Q: The target is a DUF59-containing protein from Bacteroidota: MTFFKKKYIYIYEIISVLKSIHDPEISVDIYELGFIYDIRISNNFFIKIIMTLTTPNCPVAEILPLKVKNKIFNIKNVQNVEIILTFYPNWTSDMISIVYKKFGF

The starting binder is an antibody Fv: VH: QVQLVQSGAEVKKPGASVKVSCKASGYTFNNYSIHWVRQAPGQGLEWMGRIFPAISNIKYAPRLQDRVTMTRDTSTSTVYMELSSLRSEDTAVYYCARLSYGGSNYWGQGTTVTVSS VL: DVVMTQSPLSLPVTLGQPASISCKSSQSLDGYGYGNLLNWFQQRPGQSPRRLIYFASYRDSGVPDRFSGSGSGTDFTLKISRVEAEDVGVYYCMQTLQNPYTFGQGTRLEIK

Computed backbone of the complex, before any changes:
């Protein structure tokens, strides 16, 4: 199995995990909401998730990225997970379709 | 700053419908859910449902779902709650509220709906 | 439906003394990995409600630190360390774990 095909299988598993995580206010999963700006997988299986929220709210901004980190870290063979919370750009409802187009889900 | 301004008081007969508006200002309308909560005279609070305007994602209280319709107009930053087949027990003050985590919560001033024959 | 039961329903308190309100849910409110989806609201006479506490223990912006929430699972408490005249009103707990979201019956706090 080539490195490229392994990387695609891991992106699918990561997205599956992200779809299991719901925004506590909206009750819709964070992937469908367009909160995931980017997913990066290194050759050493270090995973970087670049994500946002609808607003910078203090407890959710601490809790949700930690939950994402912990759930992604439980994927088999993952060596490290870094979550980058950003508001550049600020989330808008247009983000819902941008993430889908990027990853095809 | 953030304001939720509701439409005025209504007097209705049993069997009629009422549509209450809640105009939001001072924030990005699509980013926050709006809840509807009602309070009958001398009684506690009853949650009716909520709408997330960005995708028109709605949850209705099951006891009301056959009679309540929630809509939004993003061009006017306004949510609507329509309650049909009114009964005397629907007499209440109806509130809209934005209940975001980690921030201030905001409530409309309330809309009194009176159902009497 | 998740039933929320408050006690006491009426709470006369001497100004400057502590107050404590209990809220019990018919099932655990621990969900979504965010901890407990339990909120506390205050309604002063003639006013709209206002949320004080979310996630059982986090104060909303502008809520005085004399208000604190605690508890987990099915048992929750709102405490006011020193009651002030402005605290008169009705207090409600509310769960947001399951549809429909449900409130407790309310606890009327008055200065005696």
């Amino acid at each position: 199995m080539t490195f490229f095909k392994k990387k695609y299988i891991y992106i699918y598993e990561i997205i599956s995990v992200l779809k299991s995580i719901h925004d506590p206010e909206i009750s819709v999963d964070i992937y469908e909401l367009g909160f995931i700006y980017d997913i990066r997988i290194s050759n050493n299986f270090f995973i970087k998730i670049i994500m946002t929220l609808t607003t910078p709210n203090c407890p959710v901004a601490e809790i949700l990225p930690l939950k994402v980190k912990n759930k992604i870290f439980n994927i088999k063979n993952v060596q490290n997970v870094e979550i980058i919370l950003t508001f550049y750009p600020n989330w808008t409802s247009d983000m819902i379709s941008i993430v889908y187009k990027k990853f095809g889900f | 700053q953030v304001q939720l301004v509701q439409s005025g008081a209504e007097v209705k007969k049993p069997g009629a419908s009422v549509k209450v508006s809640c105009k939001a200002s001072g924030y990005t309308f699509n980013n926050y859910s709006i809840h509807w909560v009602r309070q009958a005279p001398g009684q506690g609070l009853e949650w009716m449902g909520r709408i997330f305007p960005a995708i028109s994602n709605i949850k209705y209280a099951p006891r009301l779902q056959d009679r309540v319709t929630m809509t939004r107009d993003t061009s006017t930053s306004t949510v609507y709650m329509e309650l049909s087949s009114l009964r005397s027990e629907d007499t209440a003050v109806y509130y809209c509220a934005r209940l975001s985590y980690g921030g201030s919560n905001y409530w409309g001033q309330g809309t009194t709906v009176t159902v009497s024959s | 439906d998740v039933v929320m039961t408050q006690s006491p329903l009426s709470l006369p308190v001497t100004l400057g003394q502590p107050a404590s309100i209990s809220c019990k849910s018919s099932q655990s409110l621990d969900g979504y990995g965010y901890g407990n989806l339990l909120n506390w609201f205050q309604q002063r006479p003639g006013q709209s409600p206002r949320r004080l506490i979310y996630f059982a223990s986090y104060r909303d912006s502008g809520v005085p630190d004399r208000f604190s929430g605690s508890g987990s699972g099915t048992d929750f408490t709102l405490k006011i360390s020193r009651v002030e005249a402005e605290d008169v009103g009705v207090y409600y707990c509310m769960q947001t774990l399951q549809n429909p979201y449900t409130f407790g019956q309310g606890t009327r706090l008055e200065i005696k």

How does it sit?

A: Structures and binding changes alike come from a model's predictions for each variant, not from measurement. H: and L: mark the binder's heavy and light chains, each numbered sequentially; unprefixed residues are the target's.

H:Phe52 rests against Ile26, Leu33 and Trp91, while H:Arg50 and H:Tyr101 meet the loop spanning Pro24 to Ile26. Light-chain aromatics cover the helix bearing Pro59, Val60 and Ile63. This design is the first reference, the running best against which each trial is judged.

Q: H:Ser33 grazes Glu25 and Ile26; L:Tyr34 hydrogen-bonds to the His22 backbone and contacts Pro24, Ile63 and Leu64. Would H:S33Y/L:Y34M disrupt binding?

A: Yes, predicted binding suffers. No reliable pose emerges to show which mutation is responsible.

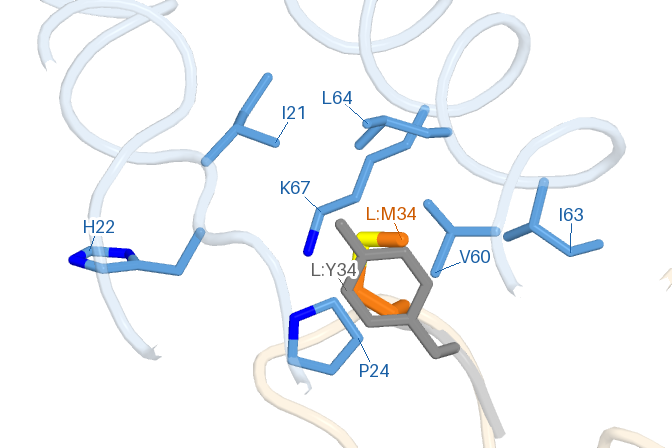
L:Y34M near Pro24, Ile63 and Leu64, with the old side chain gray, the new orange and target residues blue. Dashes in these pictures mark polar contacts in a single prediction; a bond that most other predictions lack is treated as absent in the text.

Q: H:Gly102 brushes Asn57 and Cys58; the L:Tyr32 backbone hydrogen-bonds to Lys67. Does H:G102D/L:Y32D weaken or strengthen the grip?

A: It strengthens the predicted grip and becomes the reference. L:Asp32 keeps the backbone bond and adds a salt bridge to Lys67, a plausible source of the gain. H:Asp102 makes only glancing contact, but H:Ser100 and the H:Tyr101 backbone gain hydrogen bonds to Glu25.

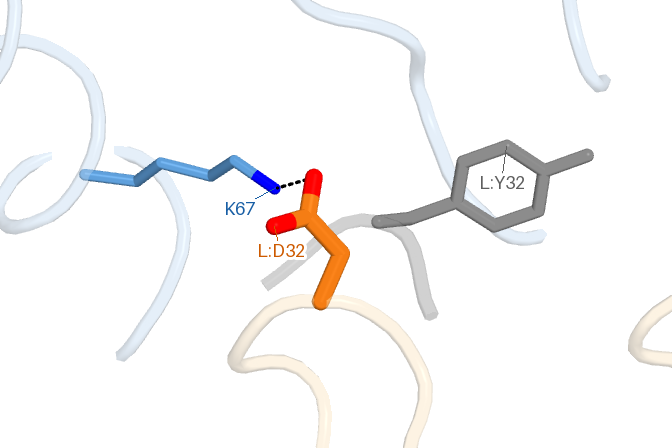
L:Y32D beside Lys67.

Q: H:Asn31 and H:Phe52 lie against the patch formed by Ile26, Leu33 and Trp91. Say we introduce H:N31W/H:F52M. Gain, loss or no real change?

A: A large predicted loss, with no dependable pose. That hydrophobic patch may need the phenyl ring, or tryptophan may crowd it.

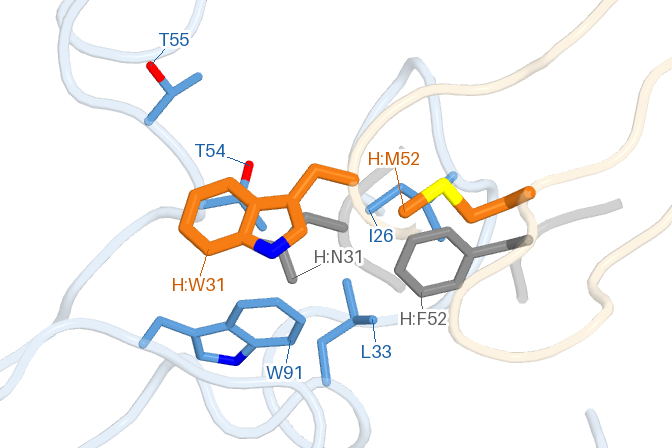
H:N31W/H:F52M with Ile26, Leu33 and Trp91.

Q: H:Ile55 contacts Val28 and Ile96; H:Asp102 skims Thr55, Asn57 and Cys58. Does H:I55L/H:D102P enhance affinity over the reference?

A: No, predicted affinity is greatly diminished. The pose is uncertain, though proline might distort CDR-H3, the third heavy-chain binding loop.

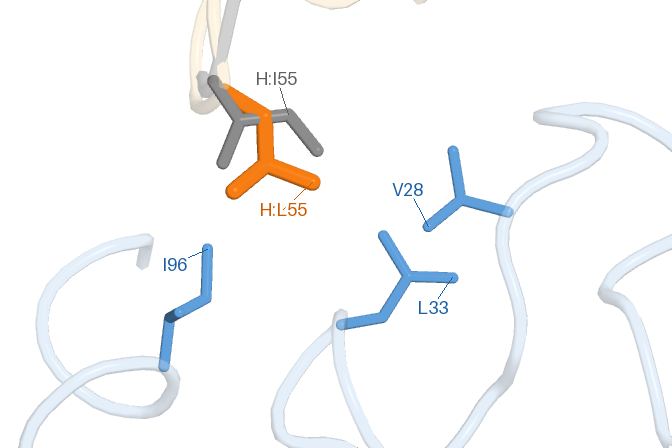
H:I55L with Val28, Leu33 and Ile96.

Q: H:Asn30 hydrogen-bonds to Ser93, and L:Gly33 just reaches Ile63. Would H:N30T/L:G33F be a step backward?

A: Yes, modelled binding worsens. H:Thr30 loses Ser93. L:Phe33 leans on Lys67, but L:Asp32 loses its backbone bond there and L:Tyr34 leaves Leu64 and Lys67, suggesting that the added bulk displaces CDR-L1.

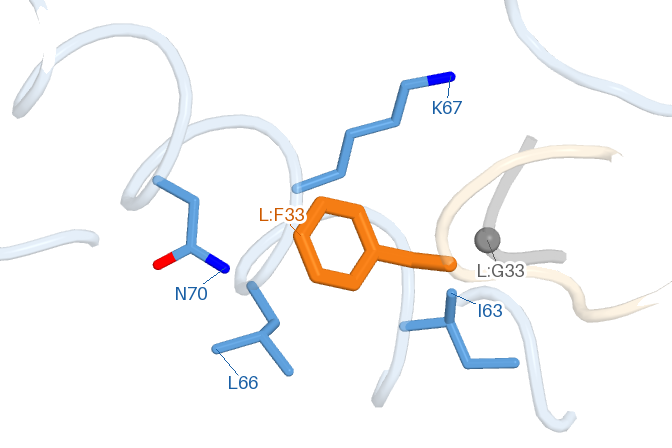
L:G33F near Ile63 and Lys67.

Q: H:Asn57 touches Val28, while L:Leu37 has no lasting target contact. Tell me what H:N57H/L:L37F does to affinity.

A: It raises predicted affinity, and both mutations join the reference. H:His57 spans Ser27 and Val28, L:Phe37 reaches Pro24, and H:Lys59 gains a hydrogen bond to Ser27. The two rings probably cover this target loop more fully.

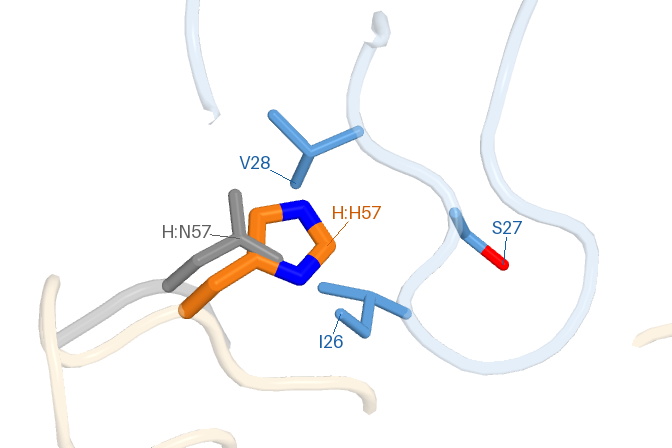
H:N57H beside Ser27 and Val28.

Q: H:K59R/L:Y34P replaces that lysine and the tyrosine linking His22 and Pro24 to Ile63, Leu64 and Lys67. Would it disrupt binding?

A: No, predicted binding looks undisturbed, and the reference stays. H:Arg59 has no stable partner, L:Pro34 sits on Pro59 and Ile63, and L:Asp32 loses its backbone bond. The contacts don't explain this tolerance.

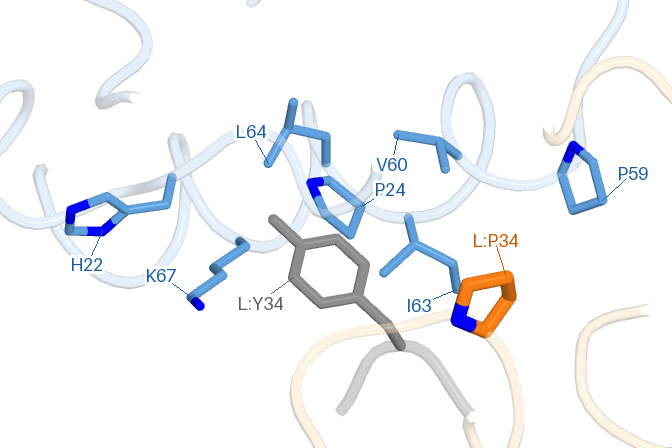
L:Y34P with Pro24, Pro59 and Ile63.

Q: H:Ser100 hydrogen-bonds to Glu25, and framework residue L:Tyr54 rests on Pro59. Does H:S100R/L:Y54D weaken or strengthen the grip?

A: It weakens the predicted grip sharply, although H:Arg100 forms a salt bridge with Glu25 and H:Asn31 gains bonds to Ser93. L:Asp54 loses hold of the target, so uncovering nonpolar Pro59 may outweigh those additions.

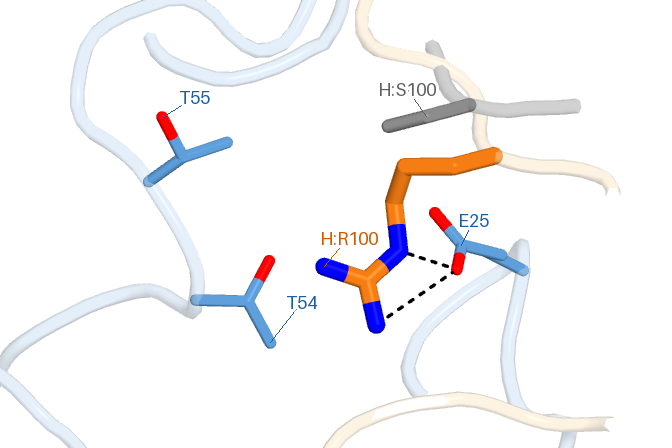
H:S100R near Glu25 and Thr55.

Q: H:Tyr101 contacts Pro24, Glu25 and Val60; L:Phe55 covers Pro59 and Val60. Say we make H:Y101L/L:F55Y. Gain, loss or no real change?

A: A predicted loss. Both replacements keep their other contacts but let go of Val60, suggesting that burying this valine matters.

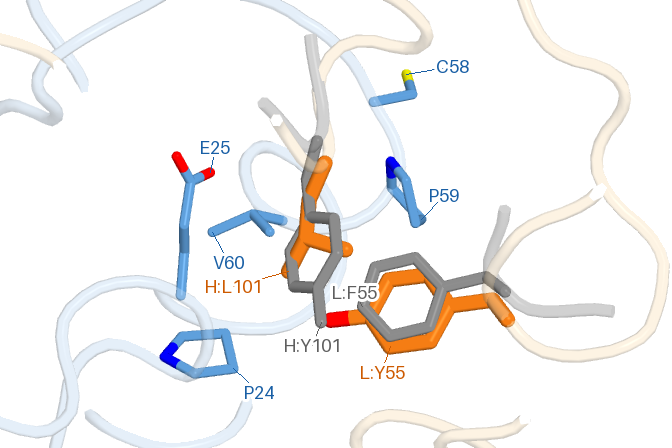
H:Y101L/L:F55Y with Pro24, Glu25, Pro59 and Val60.

Q: H:F52V/H:Y101M replaces the same tyrosine and the ring against Ile26 and Leu33. Does it enhance affinity over the reference?

A: No, computed affinity falls steeply. Without a trustworthy pose, lost aromatic packing is only a possible explanation.

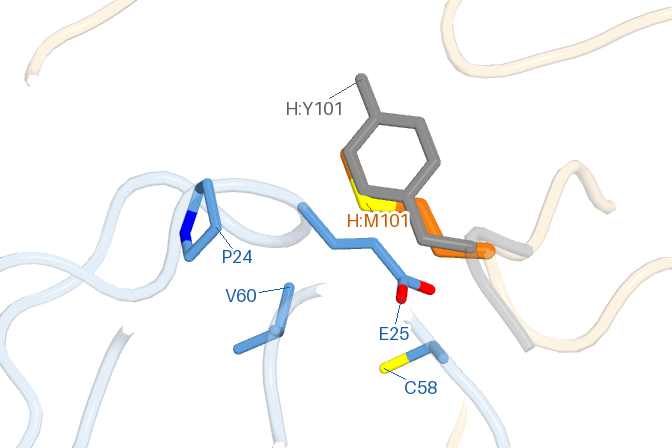
H:Y101M among Pro24, Glu25 and Val60.

Q: H:N30D/H:Y101K changes that tyrosine along with the asparagine bonded to Ser93. Would it be a step backward?

A: Yes, predicted binding worsens. H:Asp30 keeps the bond. H:Lys101 forms a salt bridge with Asp23 but leaves Pro24, and H:Ser100 loses its Glu25 bond. Charge seems a poor substitute for a ring against proline.

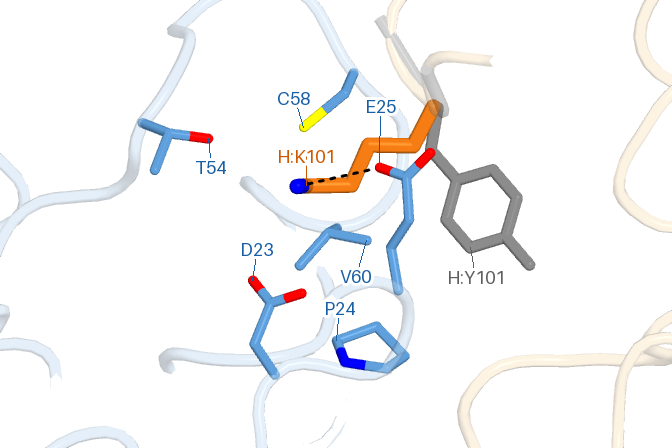
H:Y101K near Asp23, Pro24 and Glu25.

Q: H:Arg50 hydrogen-bonds to the Ile26 backbone; H:His57 lies over Ser27 and Val28. Tell me what H:R50N/H:H57V does to affinity.

A: It lowers predicted affinity. H:Asn50 makes no lasting contact, probably being too short. H:Val57 retains only Val28, and H:Ile55 shifts from Val28 to Ile96.

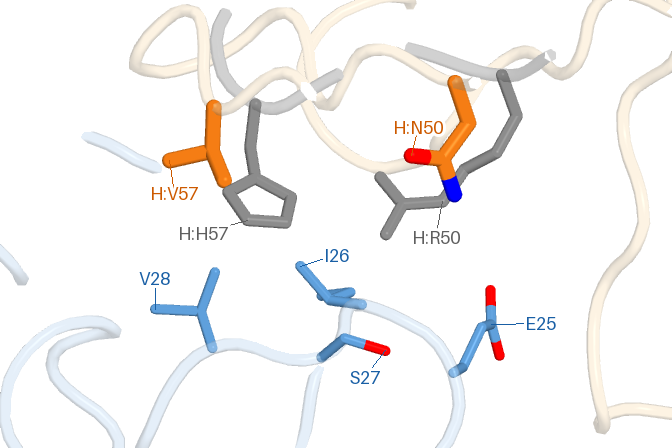
H:R50N/H:H57V along Ile26, Ser27 and Val28.

Q: H:R50K/H:D102N replaces the arginine bonded to Ile26 and the aspartate skimming Thr55, Asn57 and Cys58. Would it disrupt binding?

A: No, it enhances predicted binding and becomes the reference. H:Lys50 hydrogen-bonds to Ser27 and the Glu25 backbone, while H:Lys59 trades its Ser27 bond for simple contact. H:Asn102 grazes Glu25, Thr55 and Asn57. Lysine may fit the loop better, and removing a negative charge near Glu25 may help.

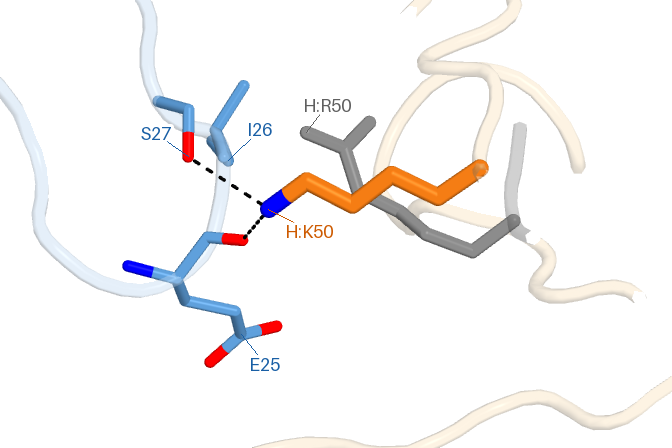
H:R50K beside Glu25, Ile26 and Ser27.

Q: H:Ile55 rests on Val28, and H:Ser100 bonds to Glu25. Does H:I55L/H:S100Y weaken or strengthen the grip?

A: It weakens the modelled grip. H:Leu55 adds Ile96 and H:Tyr100 lies against Glu25 and Thr55, but serine's hydrogen bond disappears and H:Lys59 leaves Ser27. Extra packing apparently cannot compensate.

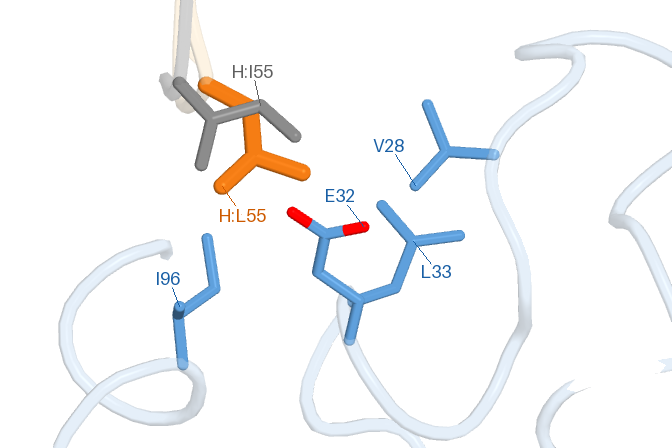
H:I55L near Val28 and Ile96.

Q: L:Tyr34 contacts Pro24, Val60, Ile63, Leu64 and Lys67; L:Tyr54 touches Pro59. Say we introduce L:Y34E/L:Y54W. Gain, loss or no real change?

A: A large predicted loss. L:Glu34 pairs with Lys67 and L:Trp54 adds Val60, but position 34 gives up Pro24, Val60 and Leu64, and hydrogen bonds to Ser93, Glu25 and Lys67 vanish elsewhere. A charge on this largely hydrophobic surface, or the larger ring, may shift the whole interface.

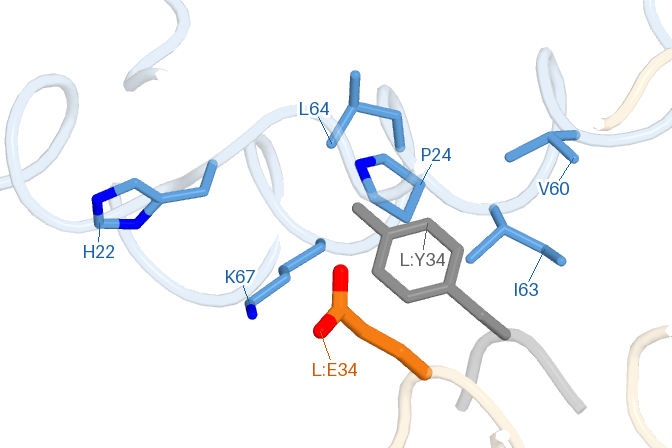
L:Y34E with Pro24, Ile63 and Lys67.

Q: H:His57 sits on Val28, while H:Asn102 brushes Glu25, Thr55 and Asn57. Does H:H57L/H:N102L enhance affinity over the reference?

A: No, expected affinity is much diminished. H:Leu57 moves to Phe105, and H:Leu102 presses on Thr55 and Cys58. Bonds to Ser93 and Ser27 disappear and H:Phe52 leaves Leu33, suggesting that the leucines pull the heavy chain out of position.

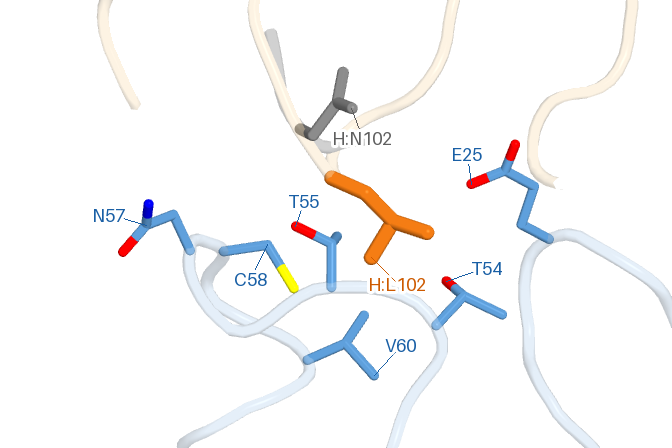
H:N102L near Thr55, Asn57 and Cys58.

Q: H:Ser33 lightly touches Glu25 and Ile26, and H:Ile55 contacts Val28. Would H:S33R/H:I55L be a step backward?

A: Yes, predicted binding worsens greatly. H:Arg33 bonds to the Ile26 backbone and H:Leu55 adds Glu32 and Ile96, yet H:Lys59 loses Ser27 and L:Phe55 loses Val60. Bulk at position 33 may wedge the surfaces apart.

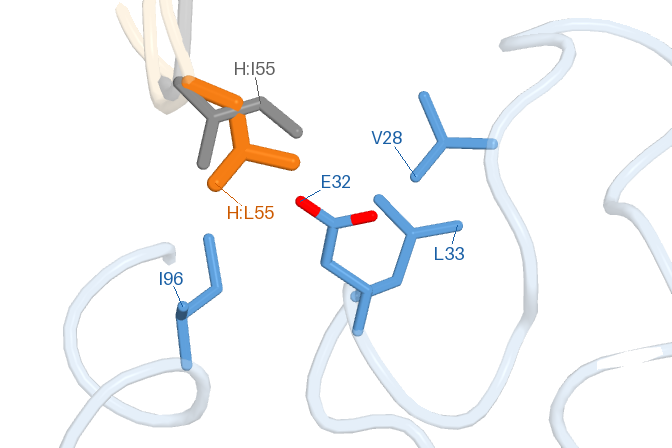
H:I55L with Val28, Glu32 and Ile96.

Q: Which design comes out best?

A: The one carrying H:R50K/H:N57H/H:G102N/L:Y32D/L:L37F. It is predicted to bind far better than the start, with moderate confidence in its interface.

Its sequence is: VH: QVQLVQSGAEVKKPGASVKVSCKASGYTFNNYSIHWVRQAPGQGLEWMGKIFPAISHIKYAPRLQDRVTMTRDTSTSTVYMELSSLRSEDTAVYYCARLSYNGSNYWGQGTTVTVSS VL: DVVMTQSPLSLPVTLGQPASISCKSSQSLDGDGYGNFLNWFQQRPGQSPRRLIYFASYRDSGVPDRFSGSGSGTDFTLKISRVEAEDVGVYYCMQTLQNPYTFGQGTRLEIK

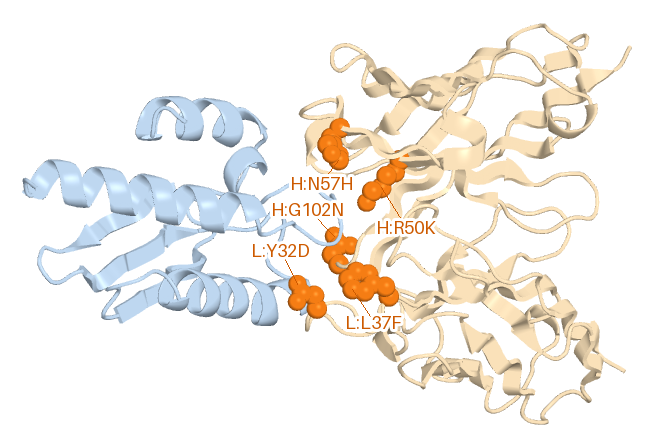
The final complex, with the target pale blue, the binder pale orange and side chains differing from the start as orange spheres.

Q: What does this target want from a binder?

A: The mutations come in pairs, so individual preferences are inferences. Along the loop from Pro24 to Val28, the predictions favor hydrogen-bond donors at H:Lys50 and H:Ser100, surrounded by rings at H:Phe52, H:His57, H:Tyr101 and L:Phe37. On the helix, they favor L:Tyr54 and L:Phe55 covering Pro59 and Val60, with acidic L:Asp32 opposite Lys67. L:Tyr34 makes broad contact, though one variant tolerates proline there.

They also favor keeping H:Asn30 and H:Ile55, with a compact polar residue such as H:Asn102 rather than proline or leucine. They argue against enlarging H:Ser33 or H:Ser100, removing the rings of H:Phe52 or H:Tyr101, and trading hydrophobic coverage for a salt bridge.